# A helical minibinder against a Bacillus universal stress protein

A phenylalanine on a loop is the landmark of this site on a universal stress protein from Bacillus. Around it lie aliphatic side chains from neighbouring helices and strands, interspersed with serines and acidic residues.

Target sequence: MEAQLLLAIDSSEHSIHAVKKAIELHEQLKEAKLHILHVFAKSPSLSEMEHYSFDISELLHQRAVQALRPLLSILEQSHIPYHLEVAIGNPAEEILSYANAIKPLMVIVGSRGLSTISEVFLGSVSHKLVHDSNIPILVVK

Starting minibinder, 72 residues: MTEEIKKMEEILKILQEEMKELYKIAKKYRKERKKGGSKSFKEIEEELIGEIRPLANIRVKVHRKLKIAEMQ

All structures and binding effects described here were computed, and none was measured.

In the starting model, the binder's first helix lay against the target's Phe54 and Glu50. Its second helix ran from the target's Leu46, past Ile56 and Ile88, to His35 and His83. Each mutation was made in the binder, and each mutant was built from and compared with the running best, initially the starting design.

## The Phe54 loop and the polar margins

K61E reversed the charge of a lysine that only grazed the target's Glu94. The mutant ranked lower. Glu61 made no lasting contact, and repulsion from Glu94 may explain the cost of so peripheral a change.

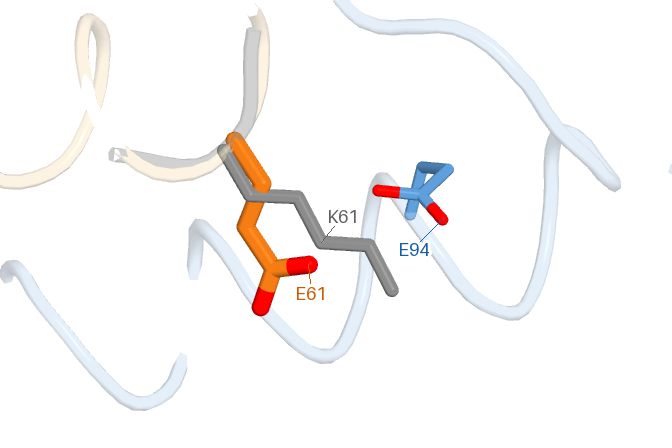
K61E beside the target's Glu94, with the old side chain in gray, the new one in orange and the target residue in blue. Each close-up shows one of several predicted models, with close polar atoms joined by dashes; the text goes by what most predictions agree on, which may be fewer bonds.

M19K placed a lysine where methionine had rested against the target's Phe54 and Ile56. The predicted effect was strongly negative. The complex could not be modelled with confidence, so the new contacts are unknown, but burying a charge against two nonpolar side chains would probably be costly.

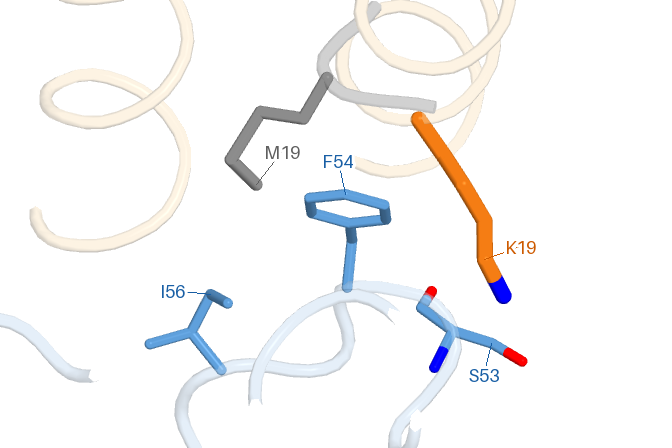
M19K, laid onto the earlier design's pose, with the target's Ser53, Phe54 and Ile56.

K20T shortened a side chain that lay along the target's Ser53 and Phe54. This mutant was expected to be a weaker binder. Thr20 hardly reached either residue, and the binder's Ala56 lost contact with the target's Met49. Threonine was probably too short to cover the loop, and it is also a poorer helix former.

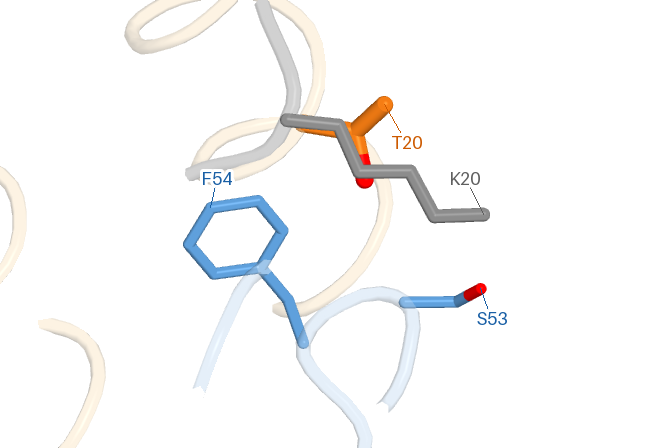
K20T with the target's Ser53 and Phe54.

R53M replaced an arginine that touched the target's Ser43 and hydrogen-bonded to the backbone of Ser43 and Pro44. The mutation was predicted to destabilize the complex. Met53 touched the target's Ser43 and Met49 but made neither hydrogen bond, suggesting that a charged donor suited this loop better. Elsewhere, the binder's Ala56 left Met49, and its Arg64 lost a hydrogen bond to the backbone of the target's Val86.

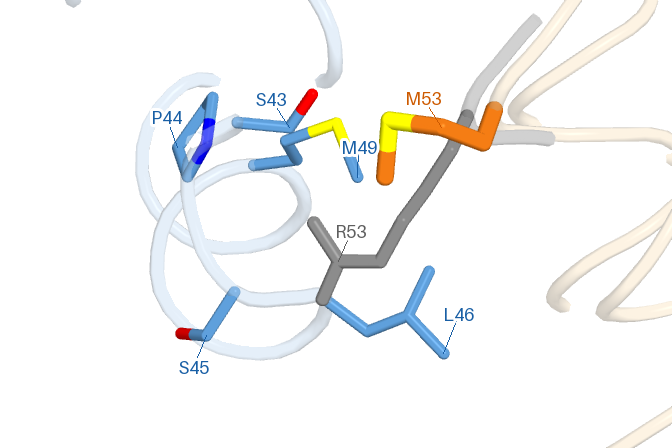
R53M with the target's Ser43, Pro44, Ser45, Leu46 and Met49.

M19L exchanged the methionine on the target's Phe54 and Ile56 for another hydrophobic residue. The result was a far poorer predicted binder. Leu19 lost Phe54 and only brushed the target's Met49 and Ile56, while contacts shifted along the first helix. Hydrophobicity alone was evidently insufficient, and the position seemed to need methionine's reach and unbranched shape.

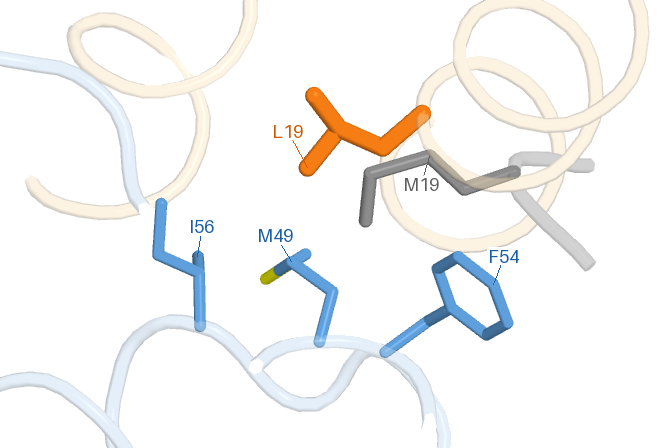
M19L with the target's Met49, Phe54 and Ile56.

K20R put arginine in place of the lysine lying on the target's Ser53 and Phe54. The ranking was essentially unchanged, and lysine was retained. Arg20 still covered Phe54 and hydrogen-bonded to the backbone of Ser53. Taken with the threonine mutant, this suggested that either long, basic side chain could serve.

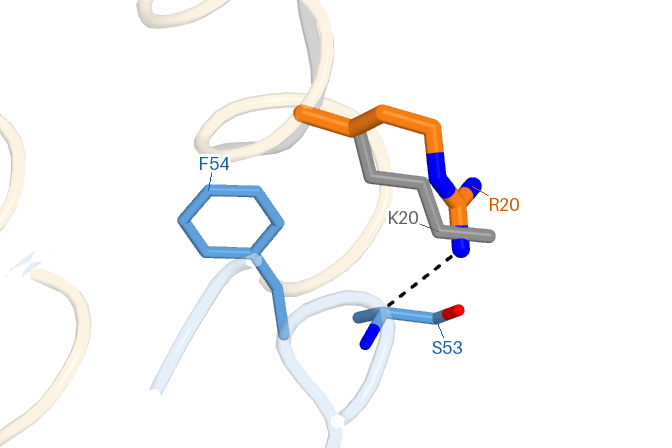
K20R with the target's Ser53 and Phe54.

## The aliphatic surface and the histidine edge

V60I added one carbon to a valine seated among the target's Ile56, Leu60 and Ile88. The mutant ranked far lower. Ile60 touched the same three residues, but the binder's Ala56, Asn57 and Arg64 lost their respective contacts with the target's Met49, Ser43 and Val86. The extra bulk may have wedged the helix away from a surface that valine already fitted.

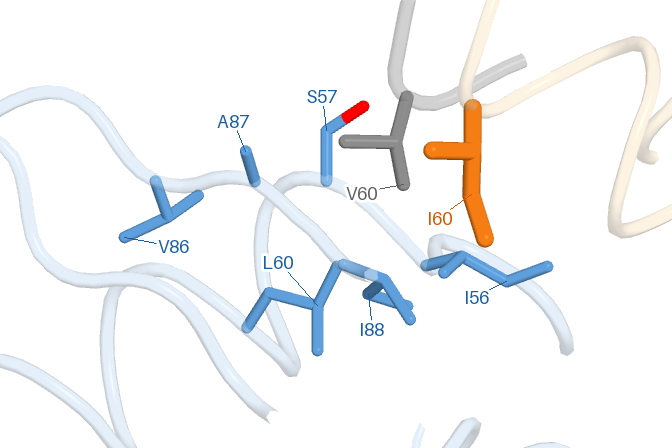
V60I among target residues including Ile56, Leu60 and Ile88.

I52T introduced a smaller, polar residue where isoleucine had met the target's Leu46 and Phe54. This mutant was expected to be a much weaker binder. Thr52 merely skimmed the target's Leu46 and Met49, and contacts farther along the second helix were rearranged. Loss of nonpolar coverage was the likely cause.

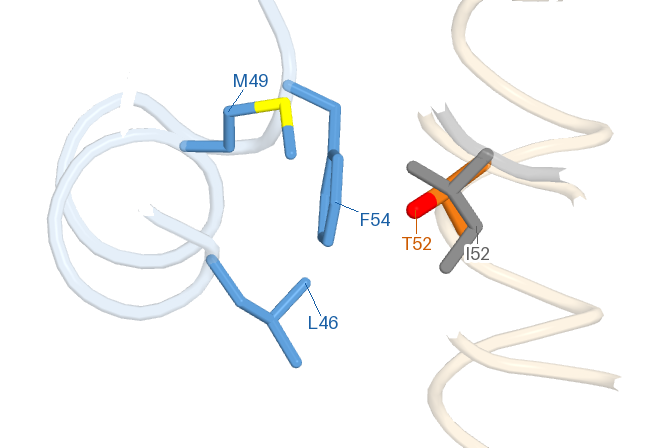
I52T with the target's Leu46, Met49 and Phe54.

M71N altered the methionine near the binder's C terminus, which leaned on the target's His35 and His83. The predicted effect was negative. Asn71 reached neither ring and made only a glancing contact with the target's Lys33. A short amide apparently could not replace a long, polarizable side chain across the histidines.

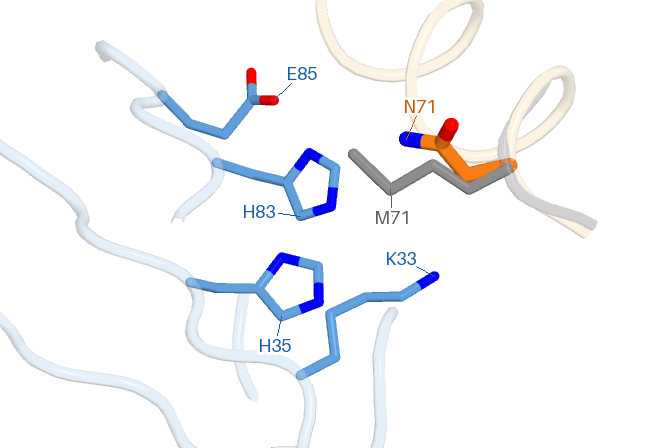
M71N with the target's Lys33, His35, His83 and Glu85.

## The serines and neighbouring carboxylates

N57D gave a negative charge to a residue that hydrogen-bonded to the target's Ser43 and touched Ile88. The mutant was a poorer predicted binder. Asp57 kept the hydrogen bond but lost Ile88, and the binder's Arg64 traded its bond to the target's Val86 for contact with Glu85. A carboxylate, being costly to strip of water, was probably ill suited to the neighbourhood of Ile88.

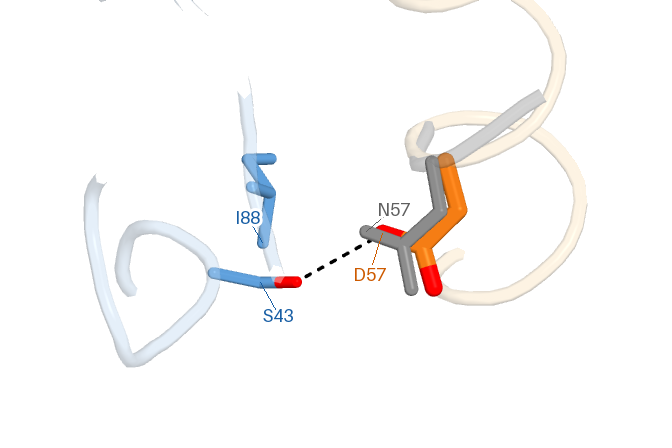
N57D with the target's Ser43 and Ile88.

Y23K removed a tyrosine that lay against the target's Leu46, Glu50 and Phe54 and hydrogen-bonded to Glu50. The mutation was predicted to destabilize the complex severely, and no reliable binding arrangement emerged. Although lysine could in principle pair with Glu50, it presumably could not supply the broad packing surface of the ring.

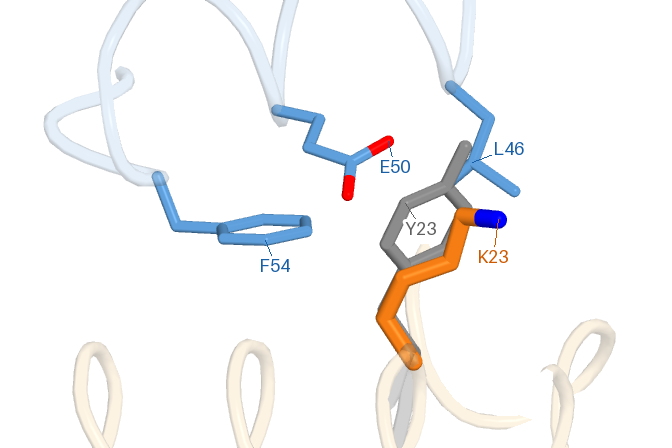
Y23K with the target's Leu46, Glu50 and Phe54.

H63D substituted aspartate for a histidine resting on the target's Ser57. The predicted effect was neutral, and histidine stayed. Asp63 preserved the contact and added a hydrogen bond to Ser57, but it also sat near the target's Glu85. The new bond and the charge repulsion may have cancelled.

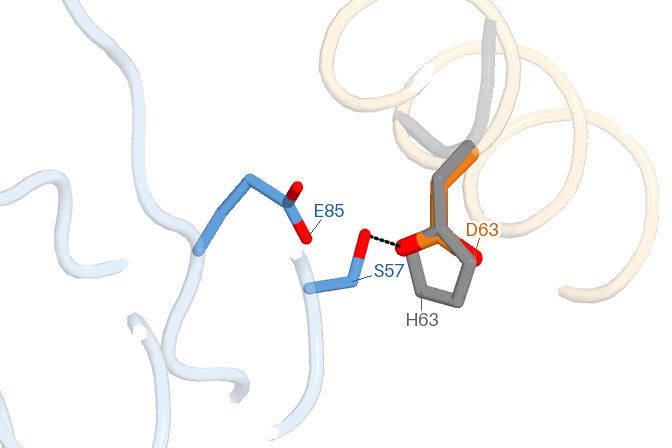
H63D with the target's Ser57 and Glu85.

N57V put a nonpolar residue in place of the asparagine that bridged the target's Ser43 and Ile88. The mutant ranked higher and became the running best. Val57 gave up the hydrogen bond and stayed against Ile88, while the binder's Arg64 gained contact with the target's Glu85. Aspartate had kept the bond and lost the packing, so the two mutants together implied that nonpolar contact with Ile88 mattered more.

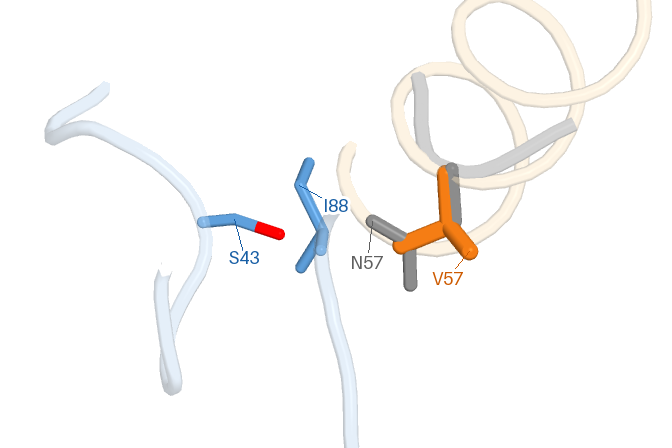
N57V with the target's Ser43 and Ile88.

R59F, made with Val57 in place, replaced an arginine that formed a salt bridge with the target's Asp55. It was predicted to stabilize the complex and was carried forward. Phe59 spread across the target's Asp55, Ile56 and Ser57. Close contact with this segment was probably worth more than an ion pair that had to compete with water.

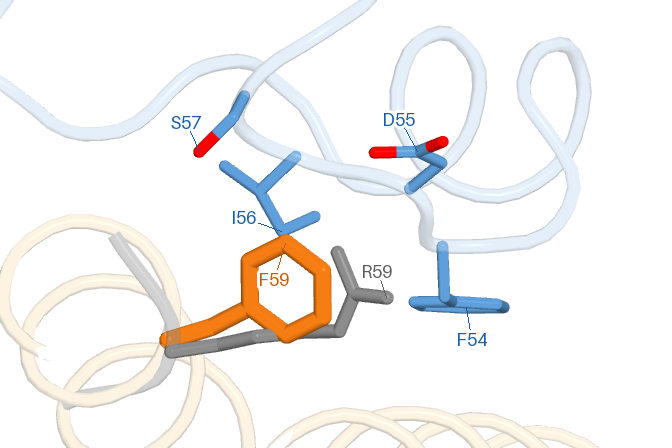
R59F with the target's Phe54, Asp55, Ile56 and Ser57.

R53K changed an arginine that, in the running best, now made only faint contact with the target's Ser43, Pro44 and Leu46. The mutant ranked about level and was not adopted. Lys53 settled against Ser43. Unlike methionine, it retained a positive charge, which may explain the tolerance, although the two were tested in different backgrounds.

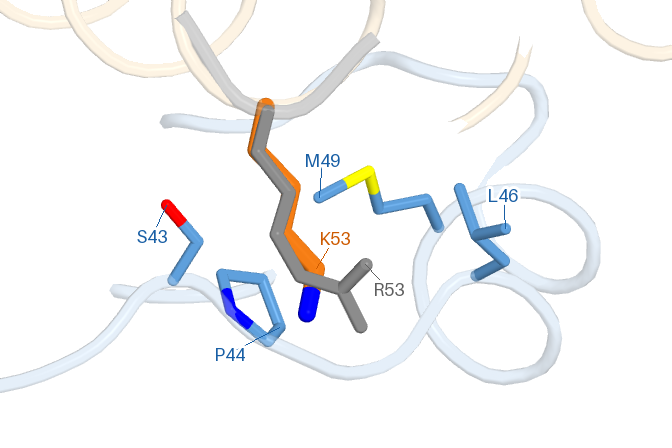
R53K with the target's Ser43, Pro44, Leu46 and Met49.

F59Q exchanged the ring lying over the target's Asp55, Ile56 and Ser57 for an amide. The mutant was expected to bind about as well, and phenylalanine remained. Gln59 touched Ile56 and hydrogen-bonded to the target's backbone at Phe54, Ile56 and Ser57, while the binder's Val60 lost contact with the target's Leu60. Aromaticity thus seemed dispensable, provided that the side chain engaged the segment around Ile56.

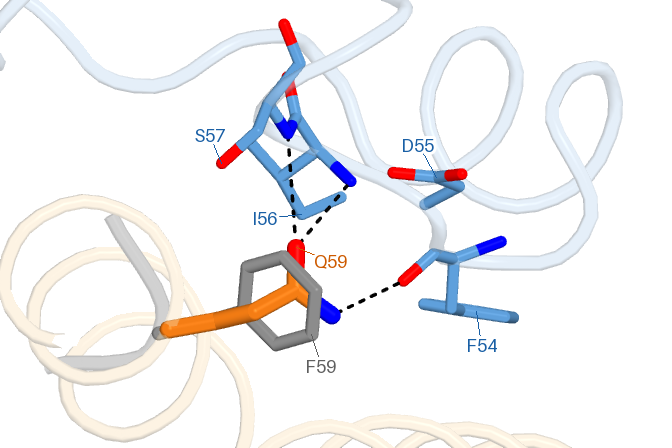
F59Q with the target's Phe54, Asp55, Ile56 and Ser57.

## Lysines at the periphery

K13A trimmed a first-helix lysine that had no persistent contact with the target. Predicted binding hardly changed, and the mutation was not kept. Ala13 likewise found no partner, consistent with a position outside the interface.

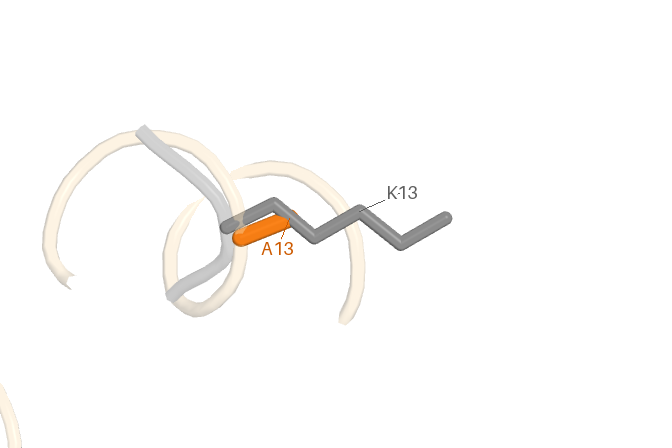
K13A, with no target residue close enough to be drawn.

K67N replaced a lysine that only lightly touched the target's Glu85 in the running best. The mutant was a comparable predicted binder, so lysine stayed. Asn67 hydrogen-bonded to Glu85 and met the target's His83, and the binder's Met71 gained contact with the target's Lys33. The contacts did not explain why these additions brought no benefit.

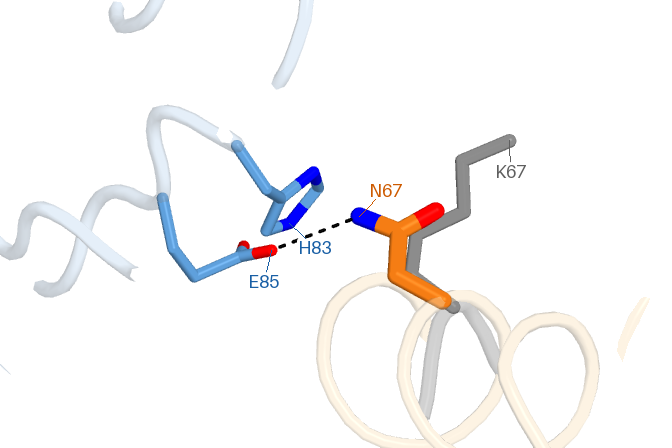
K67N with the target's His83 and Glu85.

## The interface as a whole

The best design carried N57V/R59F and ranked far higher than the starting design.

Final sequence: MTEEIKKMEEILKILQEEMKELYKIAKKYRKERKKGGSKSFKEIEEELIGEIRPLAVIFVKVHRKLKIAEMQ

Its interface was modelled with confidence. On the first helix, Gln16, Met19, Lys20 and Tyr23 surrounded the target's Phe54, and Lys27 formed a salt bridge with the target's Glu50. On the second, Val57, Phe59 and Val60 covered the target's surface from Ile56 to Ile88. Beyond them, the binder's Arg64 bonded to the target's Val86 backbone and Glu94, and the binder's Ile68 rested on the target's Tyr98 and Ile102.

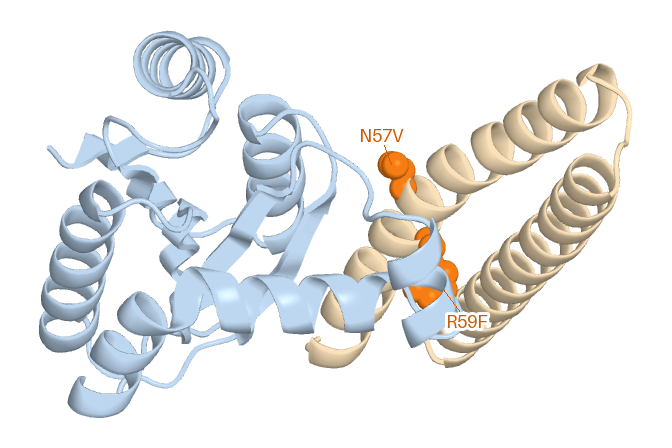
The final complex, with the target in pale blue, the binder in pale orange and the side chains changed by N57V/R59F as orange spheres.

The predictions favor a closely fitted hydrophobic core built on four binder positions. These are a flexible methionine at 19 against the target's Phe54 and Ile56, a tyrosine at 23 spanning Leu46, Glu50 and Phe54, an isoleucine at 52 on Leu46, and a compact valine at 60 among Ile56, Leu60 and Ile88. Around that core, they favor a small nonpolar residue at binder position 57, phenylalanine or glutamine at 59, long basic side chains at 20 and 53, and methionine at 71. They disfavor charge or branching at 19, lysine in place of the ring at 23, added bulk at 60, short polar residues at 20, 52 and 71, and carboxylates at 57 and 61. Additional hydrogen bonds at the rim brought little predicted gain, so the fit of the nonpolar side chains deserves attention first.